# Shaping a nanobody against a ubiquitin-like domain from Paramecium

How do you hold on to a surface that mixes greasy side chains with charged and polar ones? That is the problem posed by our target, a ubiquitin-like domain-containing protein from Paramecium. The site spans strands and loops, and any polar group we cover gives up water and needs a partner in return.

Here is the target: MNQRFKCCTNESIQDRFTIIVENHENDRDYIEVTLNEKIFDVKKRIFNQQINPAKSQLYFKRTKLQNDQTIKDCQLKQDSMVYIIYGDNISE

And here is our starting nanobody: QVQLVESGGGLVQPGRSLRLSCAASGYTFSPLIMAWYRQAPGKQRELVASIFIDGVSYYADSVKGRFTISRDNGKNTVYLQMNSLKPEDTAVYYCNVKSDNYWGQGTQVTVSS

Co-folded model of the target and the binder:
Amino acid sequence: MNQRFKCCTNESIQDRFTIIVENHENDRDYIEVTLNEKIFDVKKRIFNQQINPAKSQLYFKRTKLQNDQTIKDCQLKQDSMVYIIYGDNISE
Amino acid sequence: QVQLVESGGGLVQPGRSLRLSCAASGYTFSPLIMAWYRQAPGKQRELVASIFIDGVSYYADSVKGRFTISRDNGKNTVYLQMNSLKPEDTAVYYCNVKSDNYWGQGTQVTVSS
Repeated sequence: MNQRFKCCTNESIQDRFTIIVENHENDRDYIEVTLNEKIFDVKKRIFNQQINPAKSQLYFKRTKLQNDQTIKDCQLKQDSMVYIIYGDNISE
Repeated sequence: QVQLVESGGGLVQPGRSLRLSCAASGYTFSPLIMAWYRQAPGKQRELVASIFIDGVSYYADSVKGRFTISRDNGKNTVYLQMNSLKPEDTAVYYCNVKSDNYWGQGTQVTVSS
């Protein structure tokens, strides 16, 4: 049996999954993520790379997600609903 | 059961101000996102402003600099301070809790000489 090549076969381990990101205008994006990915790097891919990670905020459940956290640290999983706010029309 | 009640609408002259309030009941915890939408006759409902539980807010271009959204998490109430009102702001204003898709009944704002 091919141990290393097949360790990601079918039923064993799935380290990639999709989260749902919704913005302030009710638009949704579906983002494939991995457990060890940083939130900062995920932000770079949201809405076809149109998000400035330094000028955006992500929220899951009731918690702001920090740029230096991983997907695993945030306890995100398949179909987790995440909210994003971004752009020049944001007030602190 | 959740209820959203808007108040503070009325008829005002251009350049004047109004403050809208929306009290939310039926929540154990403050909602993550509350928003104001508006719908003018013959037009689709549009987002005016939204505010997250931590106070981070978004504004439509047409109202930025004139309108201010705020919330009181202790009262589960969201406010919209509308300054420098224009005839184009005439609409029914609706309060919304985004994550649960609950809506109020709306409050009419009319800006006319």

Numbering runs sequentially along each chain, with no antibody scheme. Every structure and outcome here is a computer prediction, untested by experiment. In each round, a script makes substitutions in the parent, the best design so far.

## 1. F29E

We begin in the binder's CDR1, where F29 lies against target R62. With glutamate there, the nanobody is predicted to bind more tightly. E29 forms a salt bridge with R62, so pairing with the charge seems worth more than covering it with a ring. This becomes the parent.

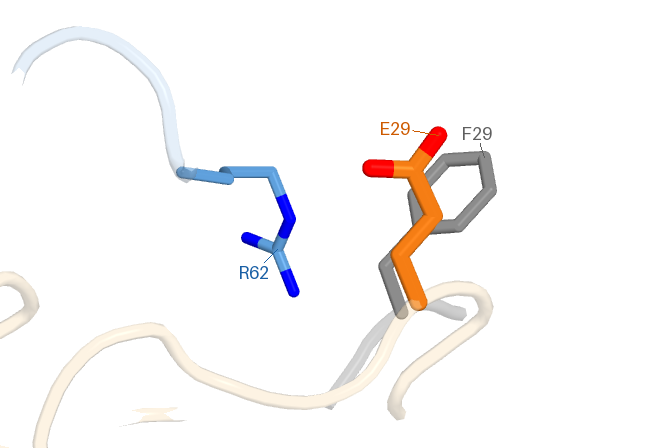
F29E beside R62, with the old side chain gray, the new one orange and target residues blue. Dashes in these pictures mark polar contacts in a single prediction; the text goes by what most predictions agree on, which may be fewer bonds.

## 2. V56I, S57T, K98R

In CDR2, V56 touches target Q57 and I85, and S57 pairs backbone to backbone with target S91. In CDR3, K98 makes a salt bridge with target E22, hydrogen-bonds to N26 and rests on E22 and Y83.

The trio is predicted to bind more weakly, so the parent stays. T57 adds hydrogen bonds to S91, but I56 loses Q57, and R98 keeps the polar links without the packing. Lost packing may be the cost, though we cannot single out one substitution.

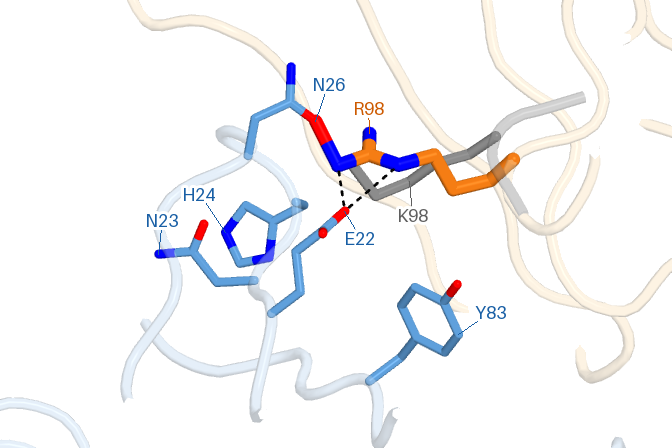
K98R among target E22, N26 and Y83.

## 3. V56I, S57T, K98A

Take the same substitutions beside target I85 and S91, but now trim K98, the partner of target E22, to alanine. Predicted binding is far weaker than the parent's, and no reliable complex emerges. Only position 98 differs from round 2, which suggests that its long, positive side chain matters.

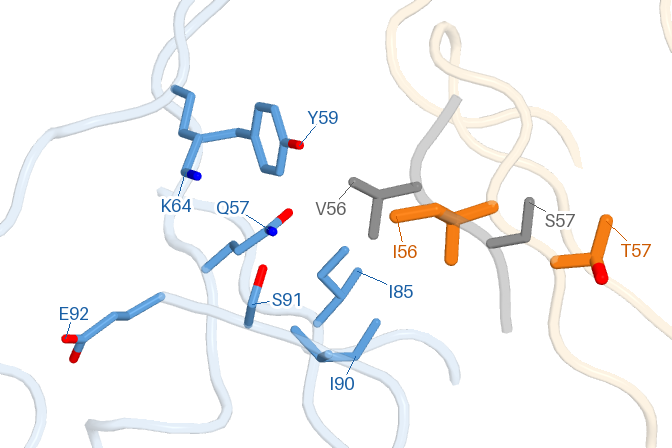
V56I and S57T near target Q57, I85 and S91.

## 4. L32F, G55H, Y58E

Binder L32 sits against target Y59, R62 and Y83, while G55 grazes target S91 and E92. Binder Y58 covers target H24, I85 and N89.

This variant is predicted to bind much more weakly, with no trustworthy placement. Putting a charge against greasy I85 is one plausible cause, but three things have changed.

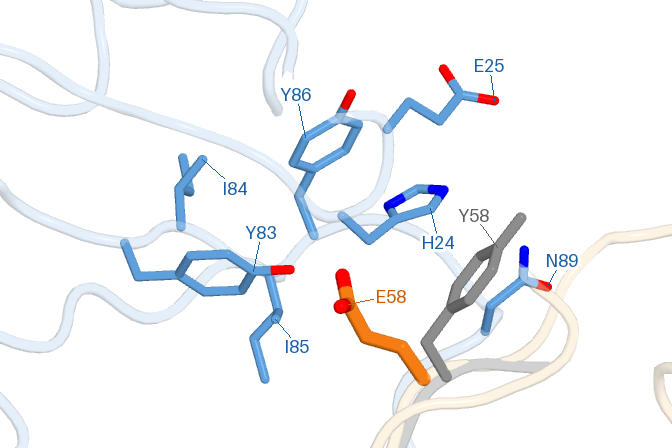
Y58E facing target H24, I85 and N89.

## 5. S57T

Now we add just a methyl group to S57, whose backbone pairs with target S91. The model predicts weaker binding. T57 keeps the pairing and gains a hydrogen bond to S91, yet packing disappears elsewhere: binder V56 on target I85, binder K64 on target N89, and binder K98 on target E22. The branched side chain probably nudges the fit.

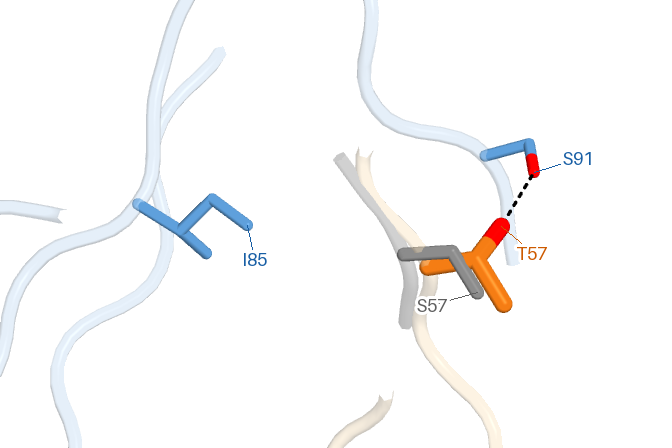
S57T near target I85 and S91.

## 6. S57R, Y58L, K98R

These substitutions replace the serine paired with target S91, the tyrosine over H24, I85 and N89, and the lysine at E22. The result is predicted to bind far more weakly, and its position is unresolved. R98 still allowed a defined complex in round 2, so suspicion leans toward the CDR2 pair.

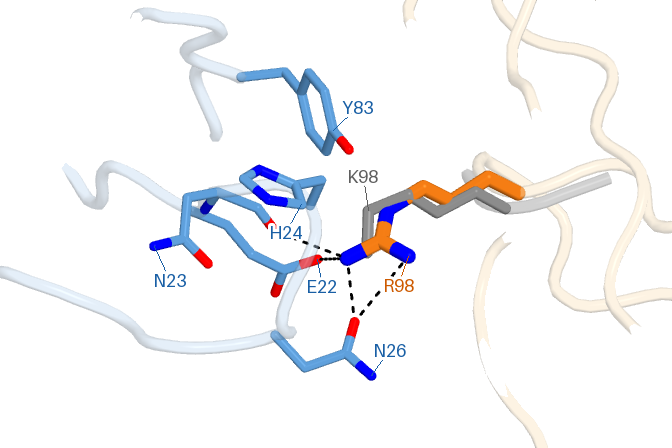
K98R with target E22, N26 and Y83.

## 7. L32F, S50T, F52I

Binder L32 contacts target Y59, R62 and Y83. In CDR2, S50 skims target H24, and F52 leans on target Y59 and I85.

Together, these are predicted to bind more tightly, and we have a new parent. F32 covers target Y59 and R62, I52 reaches Y59, Y83 and I85, and T50 brushes H24 and Y83. Binder K98 loses its packing on E22. Trading the places of ring and aliphatic chain may suit this patch, though the credit is shared.

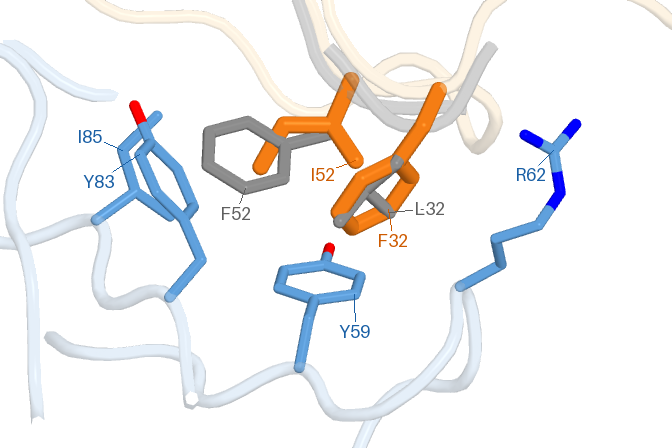
F52I and L32F against target Y59, R62, Y83 and I85.

## 8. F32I, I52F, Y58I

Binder F32 rests on target Y59 and R62, I52 on target Y59, Y83 and I85, and Y58 on target H24, I85, N89 and I90. With all three replaced, predicted binding is much weaker.

I32 leaves its partners for target K61, F52 misses Y83, and I58 retains the same neighbors. Poorer coverage of the target's tyrosines may contribute. We keep the parent.

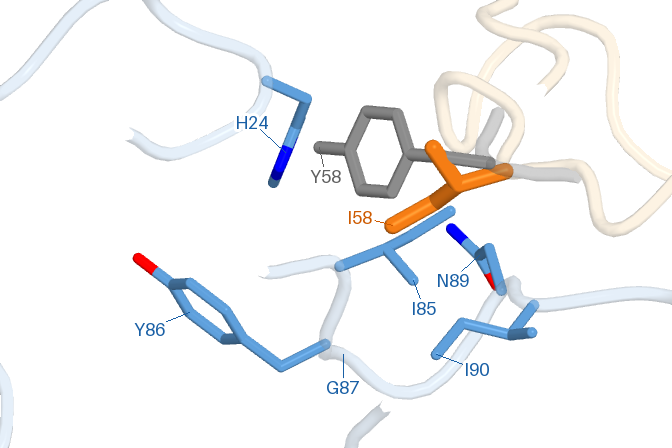
Y58I beside target H24, I85, N89 and I90.

## 9. E29F, F32L, S57T

Here we restore two starting residues, replacing E29 at target R62 and F32 at target Y59 and R62, and again alter the serine beside S91. The design is predicted to bind far more weakly, without a dependable structure. Losing the salt bridge while adding T57 plausibly compounds two costs we have seen separately.

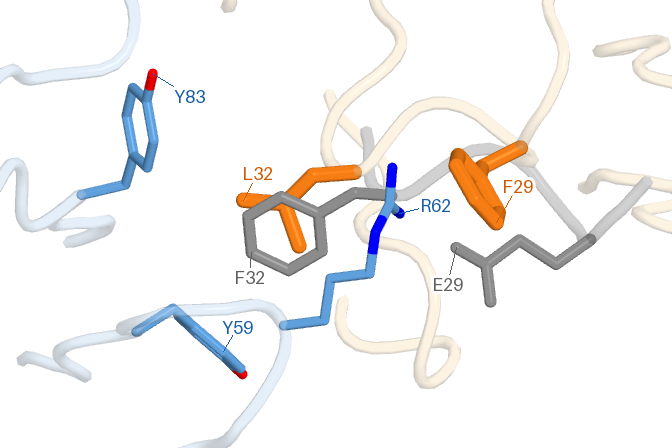
F32L and E29F near target Y59, R62 and Y83.

## 10. S30T, Y58W, Y59R

The backbone of binder S30 hydrogen-bonds to target R62. Binder Y58 lies across target H24, I85, N89 and I90, and binder Y59 holds target N89 through its backbone.

This combination is predicted to bind more tightly and becomes the parent. T30 keeps its bond, while R59 retains a link to N89 but loses the backbone-to-backbone pairing. W58 gives up I90 and gains a hydrogen bond to H24. Tryptophan's broad face and polar NH may suit this mixed surface, but its effect is not isolated.

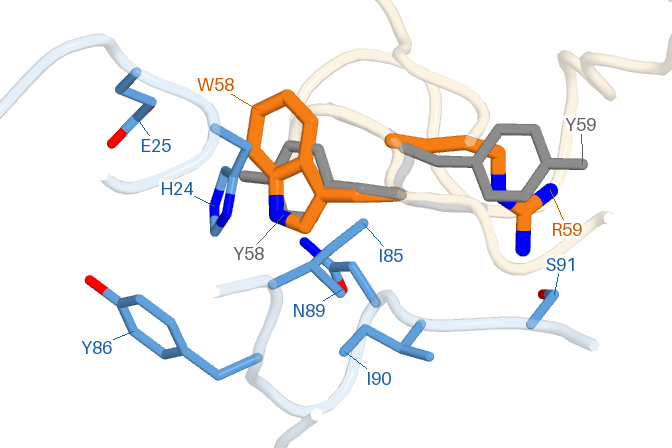
Y58W and Y59R near target H24, I85 and N89.

## 11. D54E

In CDR2, D54 packs against target Y59, hydrogen-bonds to it, and forms a salt bridge with target K64. What does one extra methylene do? The variant is predicted to bind much more weakly. E54 keeps both interactions with the tyrosine but loses the salt bridge, so the charge apparently needs precise placement.

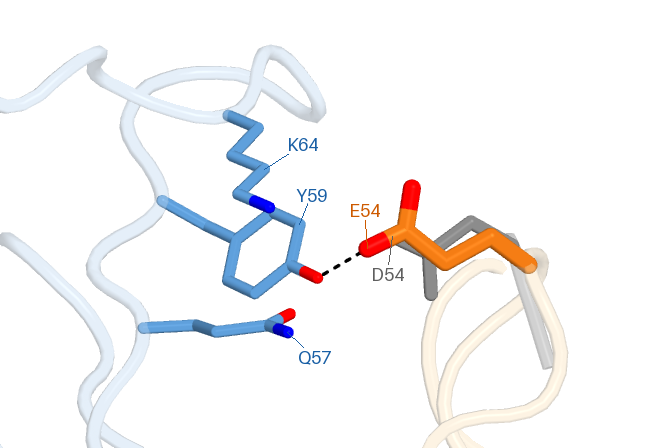
D54E beside target Y59 and K64.

## 12. T30N, D54G, G55I

Binder T30 bonds through its backbone to target R62, D54 engages target Y59 and K64, and G55 sits lightly by S91 and E92. Changing all three gives far weaker predicted binding and no credible arrangement. Removing the carboxylate is a likely contributor.

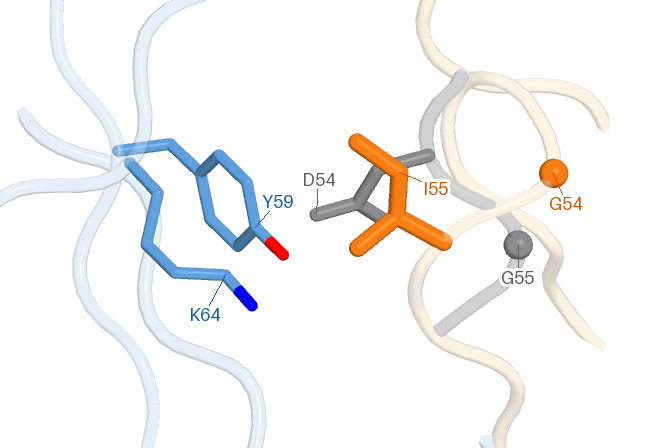
D54G and G55I near target Y59 and K64, with the variant overlaid on the parent's pose.

## 13. D54G

Now we remove that side chain alone, from beside target Y59 and K64. The nanobody is predicted to bind far more weakly. G54 makes no lasting contact, and new packing of binder T50 on target H24 and V56 on target Q57 does not compensate. This substitution by itself could account for much of round 12.

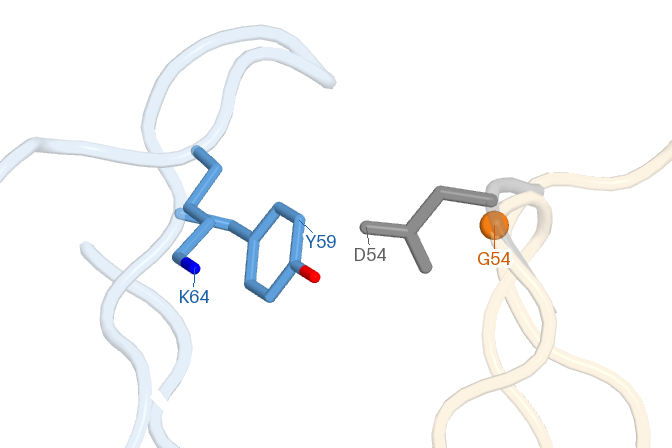
D54G with target Y59 and K64.

## 14. I52Q

Binder I52 nestles against target Y59, Y83 and I85. With glutamine, the prediction is weaker binding, and the nanobody sits differently. Q52 touches target H24 and I85 and hydrogen-bonds to H24 and the backbone of Y86. The original patch probably prefers a nonpolar partner.

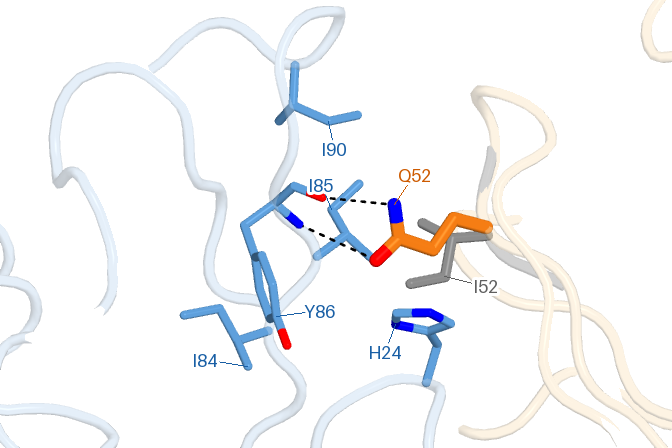
I52Q near target H24, I85 and Y86, with the parent overlaid on the new pose.

## 15. G55R, V56F, S57G

Consider three consecutive binder residues: G55 near target S91 and E92, V56 on I85, and S57 paired with S91. Their replacement is predicted to bind much more weakly.

R55 hydrogen-bonds to target Y59 but brings positive charge close to target K64, and binder D54 loses its hold on both. F56 shifts to I90 and S91, and G57 loses the backbone pairing. Displacing D54 likely explains much of this.

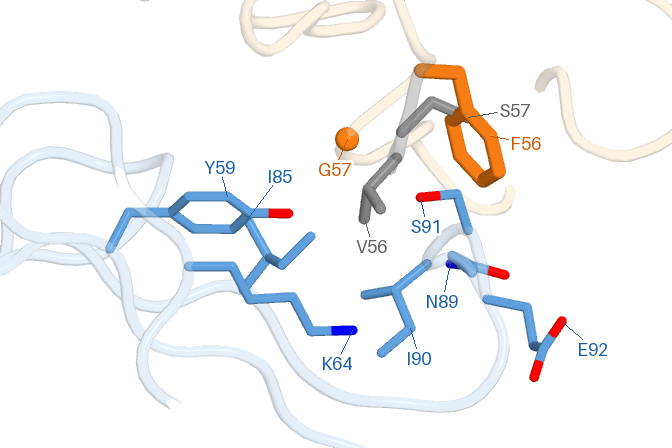
V56F and S57G near target I85, I90 and S91.

## 16. T50A, D54T, S57D

Binder T50 only brushes target H24, Y83 and I85, whereas D54 grips target Y59 and K64, and S57 pairs with S91. Predicted binding comes out far weaker.

A50 has no stable contact, and T54 and D57 merely graze the target. Binder W58, R59 and D61 also lose interactions with target N89. The loop seems to loosen at several points together.

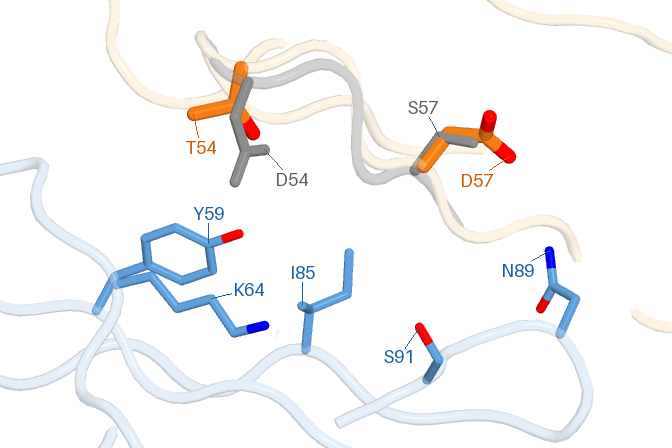
S57D and D54T near target Y59, K64 and S91.

## 17. F32Y, G55S, S57N

Each substitution adds polar bulk: to F32 on target Y59 and R62, to G55 near S91 and E92, and to S57 at S91. This design is predicted to bind much more weakly. Yet the old contacts survive, and N57 adds hydrogen bonds to S91. The contacts do not explain this outcome.

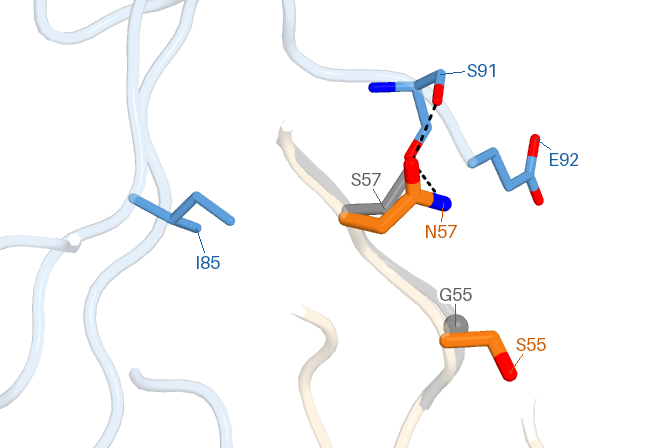
S57N and G55S beside target S91 and E92.

## 18. T30D, W58N, R59N

Binder T30 and R59 bond through their backbones to target R62 and N89, respectively, while W58 covers H24, I85 and N89. The variant is predicted to bind far more weakly, so the parent stands.

D30 keeps its bond. N58 touches I85 and bonds to the backbone of target Y86, but N59 loses steady contact. Binder K98 regains packing on E22, while D54 loses its salt bridge and packing, and S57 its backbone pairing. Perhaps the large ring helps position the whole loop.

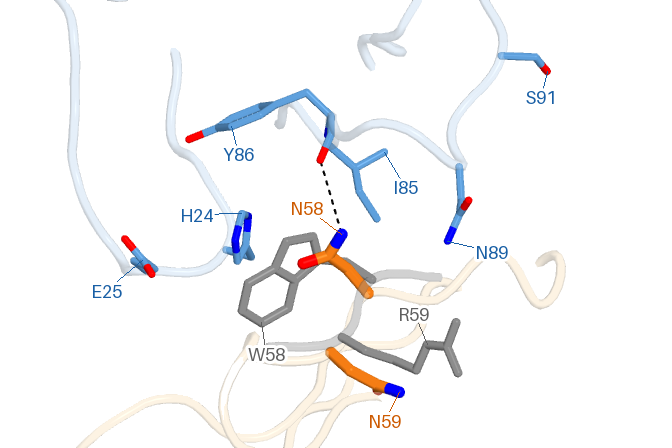
W58N and R59N near target H24, I85, Y86 and N89.

## What this target wants

The best design comes from round 10 and carries F29E, S30T, L32F, S50T, F52I, Y58W and Y59R. It is predicted to bind far more tightly than the start, with a confidently modelled interface.

Its sequence is: QVQLVESGGGLVQPGRSLRLSCAASGYTETPFIMAWYRQAPGKQRELVATIIIDGVSWRADSVKGRFTISRDNGKNTVYLQMNSLKPEDTAVYYCNVKSDNYWGQGTQVTVSS

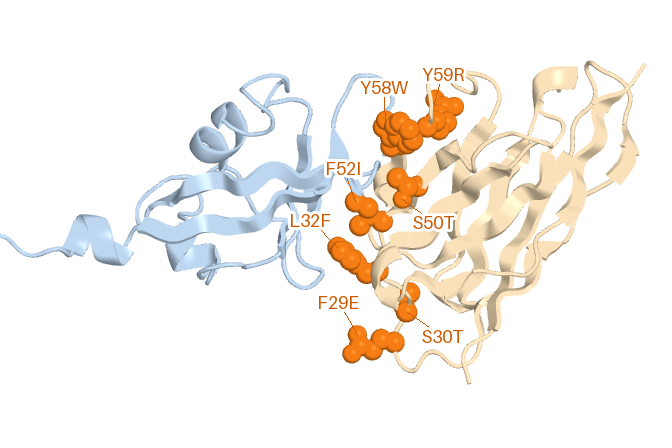
The complete complex, with the target pale blue, the binder pale orange and side chains changed from the start as orange spheres.

The predictions favor three well-placed charges on the binder: E29 for target R62, D54 for target K64 and Y59, and K98 for target E22. They also favor nonpolar cover of target Y59, Y83 and I85, supplied by binder F32, I33, I52 and V56, and a large aromatic at binder position 58 beside target H24. The preferences for F32 and W58 rest on combined substitutions.

Along the target's tail, the models favor serine at binder 57, its backbone paired with S91, while binder R59, D61 and K64 hold target N89. They argue against lengthening or removing the aspartate at 54, making 52 polar, stripping the charge from 98, or bringing positive charge near target K64. Above all, an extra hydrogen bond is not predicted to pay if it disturbs the fit around it.